The surface covered by this nanobody lay along an acidic helix and the neighboring N-terminal strand of an anti-sigma factor antagonist from Acaryochloris. Glutamates and aspartates lined the helix, and a strip of hydrophobic side chains ran between helix and strand.

Target sequence: MSYVVFQPADLIDGISTSELRTEVNDALADGVKTILIDLKDVTFMNSSAIGALVATLKSVRGEGGTLSLCSLSDQVRLIFELTKMDRIFDIYGDCREFMQKNSISAS

Starting nanobody (VHH) sequence: QLQLVESGGGLVQAGGSLRLSCTASGSAYRMGWFRQGPGKEREFVAVIFRFTGGTYYVDSVKGRFTISRDNAKNTLYLQMNSLKSEDTAVYYCAAKEGVADEDYYWGKGTRVTVSS

Computed backbone of the complex, before any changes:
């Protein structure tokens, strides 16, 4: 049990960000230390949603884990670049790249 | 309260496939599969979350088993491919109804036997 992948349908309001954070926290409580959030279905993020992701990152790090993102759309990638969030998060092109770069093998 | 009914177990040759199903009497926050082999303790197999569909697996089944759920039908699935004799066990559906629940609800189990 080396990692978990979450794929939220959206991150547009306080409800969707709270749902993600709840599930990340439950995975941490189960002893999972490696978190990947796949953003392929997320086409837009406002500042509140970005802030919630930062808070989630801090919670994961507080438990000794890592949190990474992948599959950013062009719109979300632009927002991350403009807000400097690309300097805070570990970002990958997709889940396969994440596994490759982190030496995670399928067996 | 929450009732879970498994189906799909049976006898299969090593290398074969089975698909387990579990129907819940209501919605659940997280659902998963556990198994208990002969003379062993019940062990975790896989879990899936309601909101984001997050999944994780015990290492011994990773790449061979796939958990999924249909929230509209309150049904959980486990697709088991490339079965090995060590996968022989009674497979239990398990669920937590709400986020605050501390204990799993359990099904009665479905037996899977993998012949070598």
């Amino acid at each position: 049990m080396s990692y978990v992948v979450f794929q939220p349908a959206d991150l547009i309001d306080g409800i969707s960000t709270s749902e993600l954070r709840t599930e990340v926290n439950d995975a941490l409580a189960d002893g999972v230390k490696t978190i990947l959030i796949d953003l392929k279905d997320v086409t837009f993020m406002n500042s509140s949603a970005i802030g919630a992701l930062v808070a989630t990152l801090k919670s994961v790090r507080g438990e000794g884990g890592t949190l990474s993102l992948c599959s950013l759309s062009d719109q979300v990638r632009l927002i991350f670049e403009l807000t400097k969030m690309d300097r805070i998060f570990d970002i990958y092109g997709d889940c396969r790249e994440f596994m490759q770069k982190n030496s995670i093998s399928a067996s | 309260q929450l009732q879970l009914v498994e189906s799909g177990g049976g006898l299969v040759q090593a290398g074969g496939s089975l698909r387990l199903s579990c129907t819940a009497s209501g919605s659940a926050y997280r659902m998963g599969w556990f198994r208990q082999g002969p003379g062993k303790e019940r062990e975790f197999v896989a879990v899936i979350f309601r909101f984001t569909g997050g999944t994780y697996y015990v290492d011994s089944v990773k790449g061979r088993f796939t958990i999924s759920r249909d929230n509209a039908k309150n049904t959980l699935y486990l697709q088991m491919n490339s079965l090995k004799s060590e996968d022989t066990a009674v497979y239990y559906c398990a669920a937590k109804e709400g986020v605050a629940d501390e204990d799993y609800y359990w099904g009665k189990g479905t037996r899977v036997t993998v012949s070598s």

All structures and binding effects described here were predicted by a model, and none is an experimental finding. Residues are numbered sequentially along each chain, not by an antibody convention. Each round edited the current lead, meaning the best binder so far, and was compared with it.

## Round 1: Y56E

The binder's Tyr56 rested against target Val4, Asp30 and Val32 and hydrogen-bonded to Asp30. With glutamate in its place, the design ranked far worse and could not be placed reliably on the target. The edit probably cost hydrophobic contact while bringing a negative charge close to Asp30.

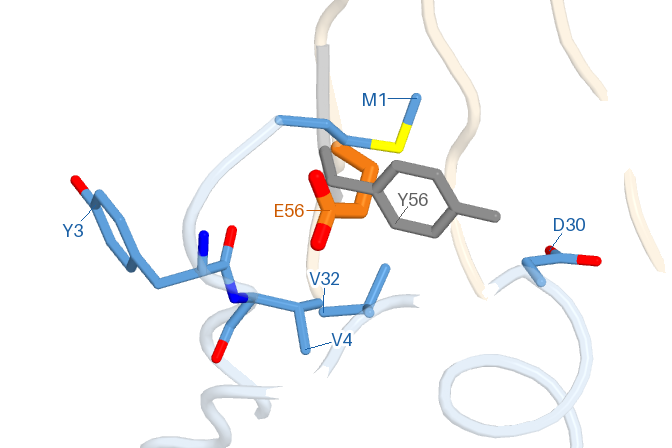
Y56E laid onto the earlier pose, with the old side chain gray, the new one orange, and target residues including Val4, Asp30 and Val32 blue. These views use one predicted model apiece and draw its polar contacts as dashes; the text counts only contacts that most of the models share.

## Round 2: F49Y and F51Y

Two binder rings each gained a hydroxyl: Phe49, which contacted target Phe6, Glu23 and Asp26, and Phe51, which lay against Glu19 and Glu23. Predicted binding was reduced, and the binding geometry became uncertain. A hydroxyl is costly to bury without a well-placed partner, but either edit could have been responsible.

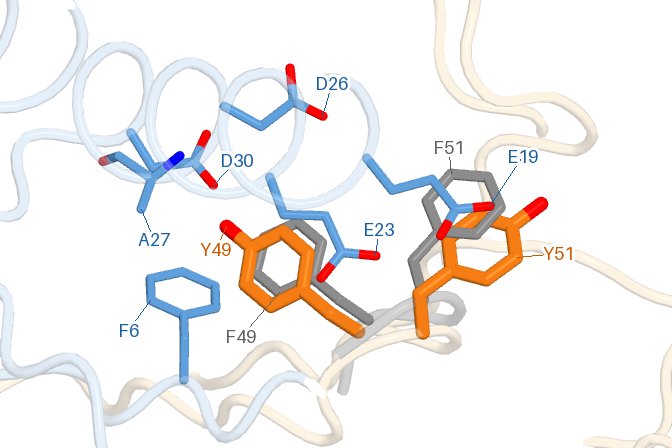
F49Y and F51Y near target Phe6, Glu19, Glu23 and Asp26.

## Round 3: G98T

Threonine replaced the binder's Gly98, which had no consistent contact with the target. Predicted binding was essentially unchanged, and the edit was not kept. Thr98 made no lasting contact either, which suggested a position with little part in the interface.

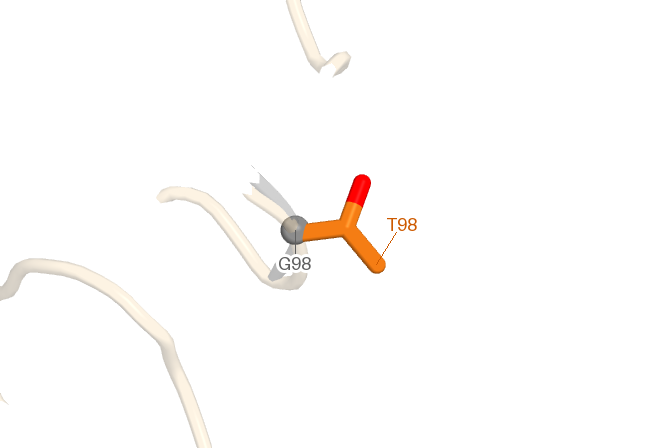
G98T, with no target residue close enough to be drawn.

## Round 4: Y29N and F51S

Binder Tyr29, which lay across target Thr22, Glu23 and Asp26 and hydrogen-bonded to Asp26, became asparagine. Phe51, over target Glu19 and Glu23, became serine. The result was a much poorer predicted binder with no dependable docking position. Small polar groups probably could not cover the helix as the rings had.

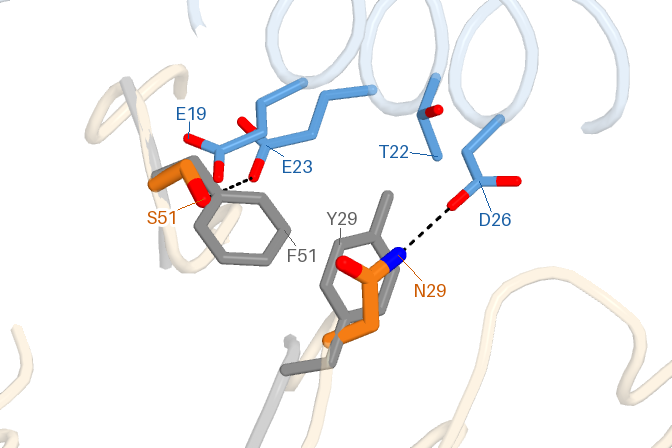
Y29N and F51S beside target Glu19, Thr22, Glu23 and Asp26.

## Round 5: F51I

The binder's Phe51 alone was changed, putting isoleucine where the ring had met target Glu19 and Glu23. This was computed to be strongly unfavorable, and no convincing complex emerged. Hydrophobicity alone seemed insufficient: a flat ring may fit over the glutamates' methylene groups better than a shorter, branched chain.

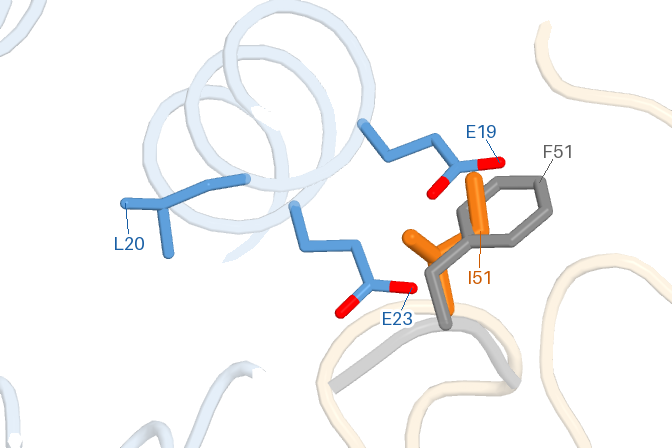
F51I laid onto the earlier pose, with target Glu19, Leu20 and Glu23.

## Round 6: R50S and F51R

Serine replaced binder Arg50, which only grazed target Glu23, and arginine replaced Phe51 next to target Glu19 and Glu23. The variant ranked far worse, with its placement unresolved. Arginine might seem a natural partner for glutamates, but any attraction apparently failed to make up for the side chains removed.

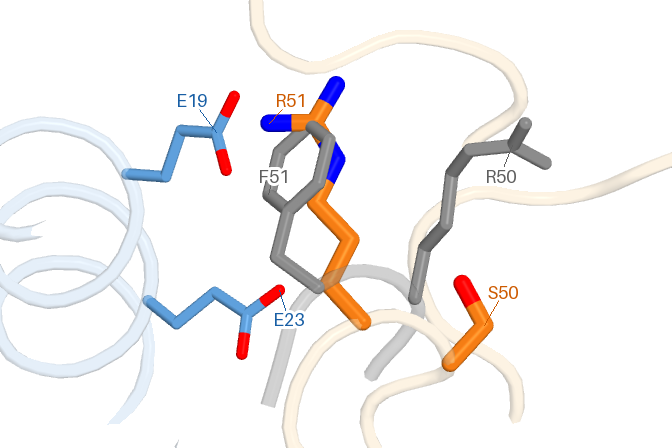
R50S and F51R with target Glu19 and Glu23.

## Round 7: R30K

The starting design was still the current lead, and its Arg30 formed a salt bridge with target Asp30. Changing it to lysine greatly improved predicted binding, and this variant became the current lead. Lys30 bridged to both Asp26 and Asp30 of the target and also packed against Asp26. Since the charge was the same, the likely gain was in fit, with the slimmer lysine settling closer to the helix.

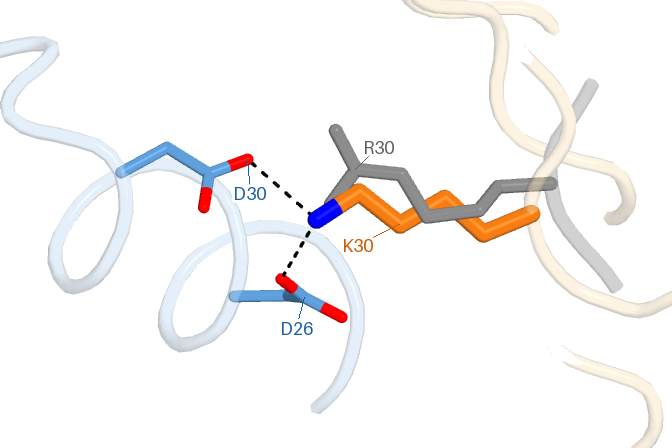
R30K with target Asp26 and Asp30.

## Round 8: F51M and T55M

Methionine replaced both binder Phe51, on target Glu19 and Glu23, and binder Thr55, which brushed target Tyr3 and Val4. The pair was predicted to be very harmful. Met51 kept the same partners and the backbone hydrogen bond to Glu23, Met55 stayed peripheral, and binder Lys96 even gained a salt bridge to target Asp26. These contacts did not explain the loss.

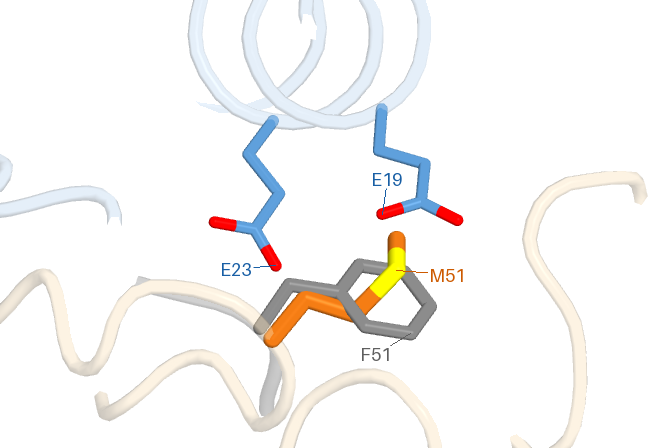
F51M with target Glu19 and Glu23.

## Round 9: T52M and V99P

Binder Thr52 sat among target Phe6, Pro8, Leu20 and Glu23, hydrogen-bonding to Glu23 through both side chain and backbone. It became methionine, while Val99, against target Thr22, became proline. The design ranked better and took over as the current lead.

Met52 lost the side-chain hydrogen bond but reached further, to target Ser16 and Glu19, with its backbone bonded to that of Gln7. Pro99 still touched Thr22. Wider packing or a proline-stiffened loop could have helped, and this round did not separate them.

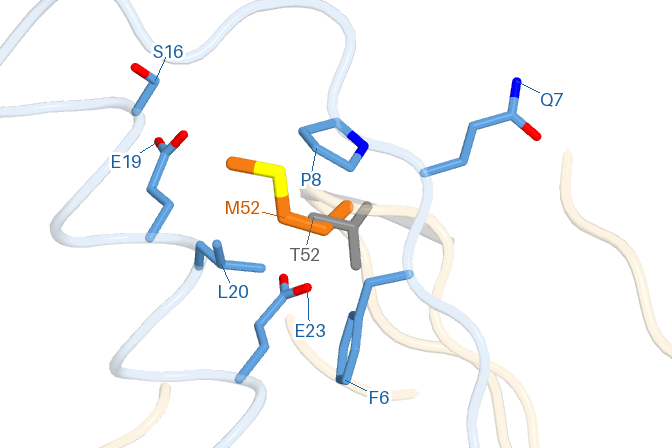
T52M among target Phe6, Gln7, Pro8, Ser16, Glu19, Leu20 and Glu23.

## Round 10: F49K and G53L

Lysine replaced binder Phe49, then in contact with target Phe6, Glu23, Asp26 and Ala27, and leucine replaced Gly53, which skimmed target Val5 and Glu23. Predicted binding was sharply reduced, and the model found no trustworthy arrangement. Lysine may have been ill suited to this partly hydrophobic spot, or leucine too bulky for the space around the glycine.

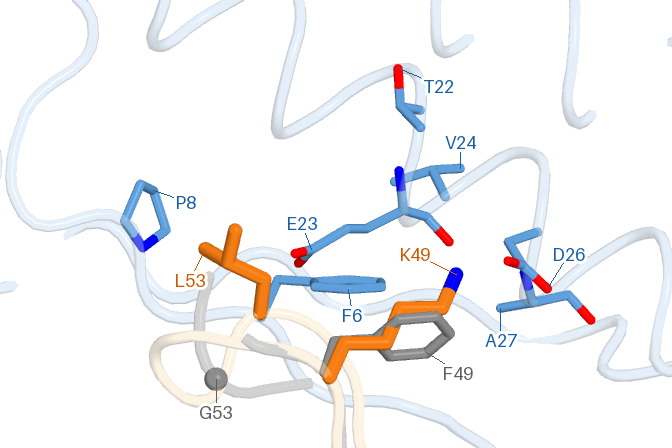
F49K and G53L laid onto the earlier pose, near target Phe6, Glu23, Asp26 and Ala27.

## Round 11: M52T and T55S

Binder Met52, which stretched from target Phe6 and Pro8 to the helix, returned to threonine. Thr55, in faint contact with target Tyr3, Val4 and Val5, became serine. This gave a better predicted binder, which became the current lead with Lys30 and Pro99 retained.

Thr52 regained its side-chain hydrogen bond to target Glu23, Ser55 only grazed Val4, and binder Tyr56 picked up target Ala27. Binder Lys62 lost a hydrogen bond to the backbone of target Met1. The restored bond may have helped, or the smaller serine may have let Tyr56 settle closer. Either way, methionine was not needed to outrank the round 7 design.

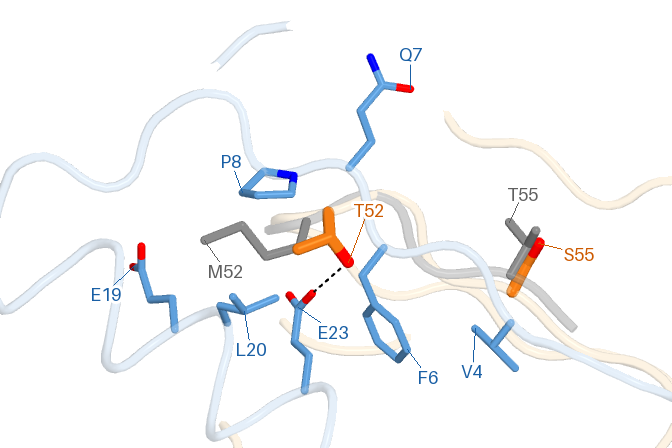
M52T and T55S with target Val4, Phe6, Pro8, Leu20 and Glu23.

## Round 12: Y29H and F49R

Histidine replaced binder Tyr29, on target Thr22, Glu23 and Asp26, and arginine replaced Phe49, between target Phe6 and the helix. The combination was computed to be highly unfavorable and left the binder's position in doubt. As in round 10, a positive charge seemed a poor exchange for the ring at position 49, though both rounds included another edit.

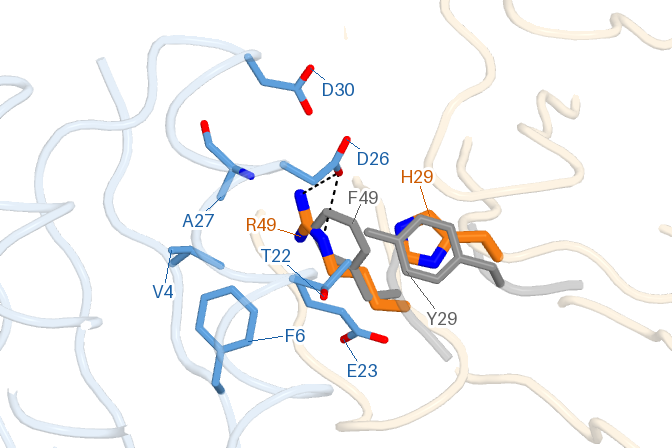
Y29H and F49R near target Phe6, Thr22, Glu23, Asp26 and Ala27.

## Round 13: F51N and T52W

Binder Phe51, resting on target Glu19, became asparagine, and Thr52, nestled among target Phe6, Pro8, Leu20 and Glu23, became tryptophan. The design ranked far worse. Asn51 kept its backbone bond to Glu23 but no longer covered Glu19, while Trp52 added target Ala9 and lost the side-chain bond to Glu23. Binder Tyr29 also stopped packing against target Asp26. These losses probably outweighed the extra reach.

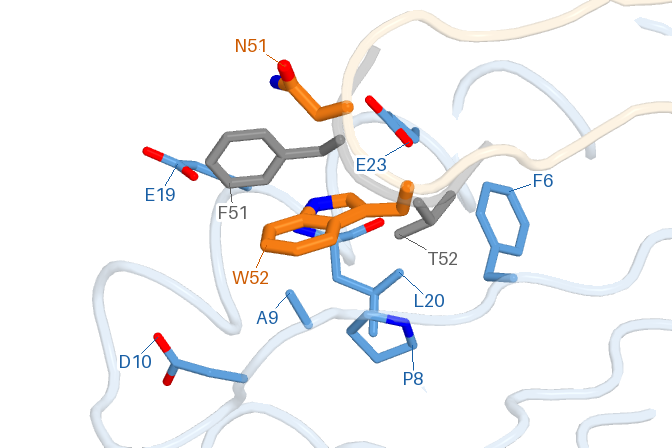
F51N and T52W with target Phe6, Pro8, Ala9, Glu19, Leu20 and Glu23.

## Round 14: K30R and F49Y

Binder Lys30, paired with target Asp26 and Asp30, reverted to arginine. Phe49, against target Phe6, Glu23, Asp26 and Ala27, became tyrosine. Together the edits were predicted to be very harmful.

Arg30 held both salt bridges but lost the packing against Asp26, hinting that lysine's advantage lay beyond charge pairing. Tyr49 hydrogen-bonded to Asp26 and the Ala27 backbone, while binder Tyr29 traded its bond to Asp26 for one to the backbone of target Thr22. The new hydroxyl may have competed with Tyr29, although undoing round 7 could alone have explained the drop.

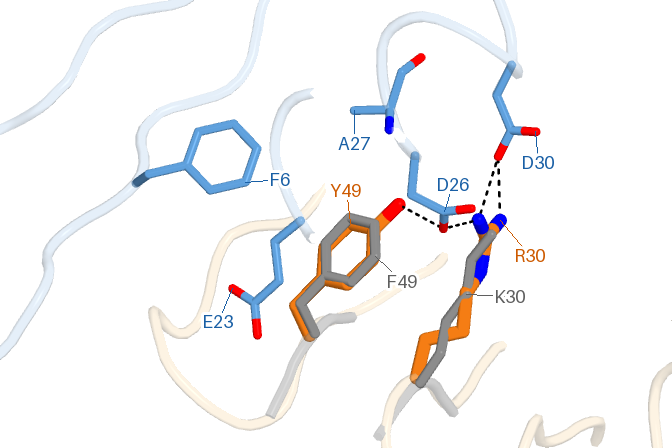
K30R and F49Y with target Phe6, Glu23, Asp26, Ala27 and Asp30.

## Round 15: Y29K and Y56N

Lysine replaced binder Tyr29, which lay on the helix and bonded to target Asp26. Asparagine replaced Tyr56, which covered target Val4, Ala27, Asp30 and Val32. A far poorer predicted binder resulted. Lys29 scarcely reached target Glu23, and Asn56 kept only Val4 while adding a hydrogen bond to target Ser2. The likely cost was the tyrosines' broad packing and their bonds to the aspartates.

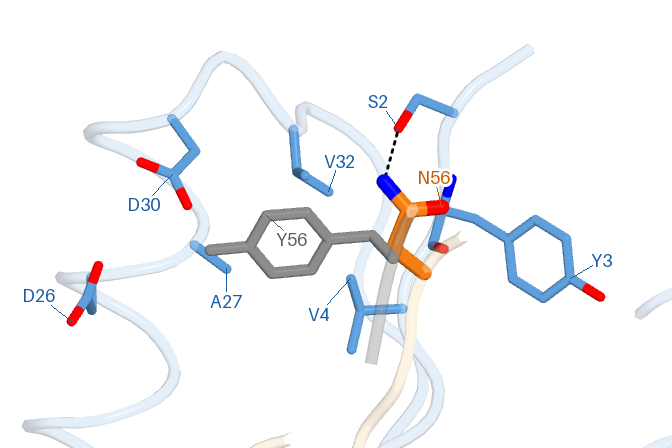
Y56N near target Ser2, Val4, Ala27, Asp30 and Val32.

## Round 16: F49T and Y56M

Binder Phe49, spanning target Phe6 and the helix, became threonine, and Tyr56, on target Val4, Ala27, Asp30 and Val32, became methionine. Predicted binding was greatly reduced, with no well-defined complex. Threonine was probably too small to fill the space, and methionine could not donate a hydrogen bond to Asp30, but their separate effects were unknown.

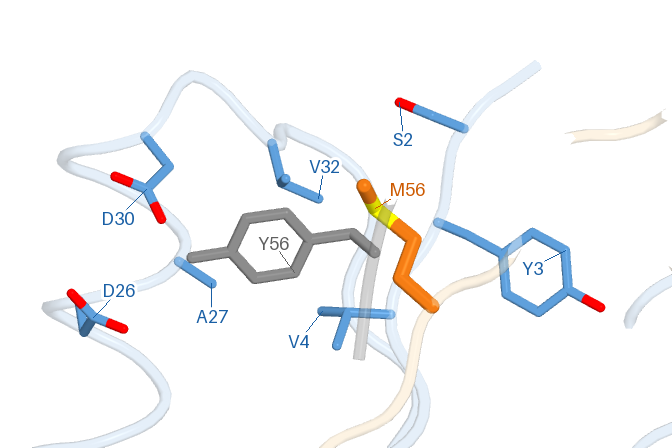
Y56M near target Val4, Ala27, Asp30 and Val32.

## The final design and its target

The round 11 design was the best overall. It differed from the start by R30K, T55S and V99P, ranked far better, and had a confidently predicted interface.

Final sequence: QLQLVESGGGLVQAGGSLRLSCTASGSAYKMGWFRQGPGKEREFVAVIFRFTGGSYYVDSVKGRFTISRDNAKNTLYLQMNSLKSEDTAVYYCAAKEGPADEDYYWGKGTRVTVSS

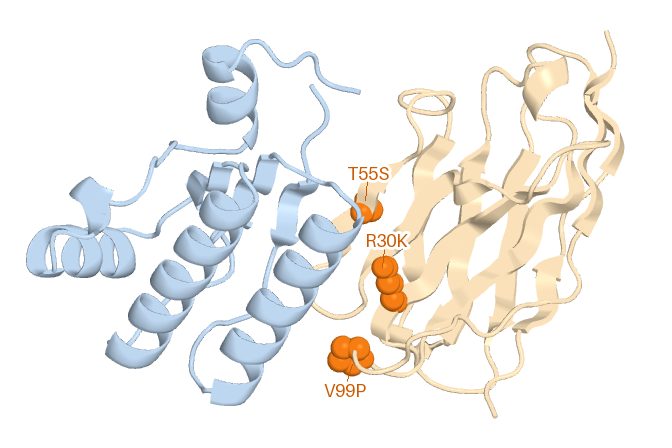
The whole final complex, with the target pale blue, the binder pale orange, and side chains that differ from the start as orange spheres.

The predictions favored a binder that covered this acidic surface with aromatic rings. Tyr29 and Tyr56 combined packing with hydrogen bonds to target Asp26 and Asp30, respectively, Phe49 spanned strand and helix, and Phe51 lay over target Glu19. Single edits supported Phe51 and Tyr56, whereas the case for Tyr29 and Phe49 rested on paired edits.

At binder position 30, the predictions preferred lysine to arginine for meeting the target's aspartates. Threonine suited position 52, bonding to target Glu23 and the Gln7 backbone, though methionine was also accommodated. Ser55 and Pro99 belonged to the best combination but were never tested alone.

The predictions argued against a negative charge at binder position 56 and against trading the rings for small, aliphatic or charged side chains. Even on so acidic a target, every variant that put a positive charge in place of one of these rings ranked far worse.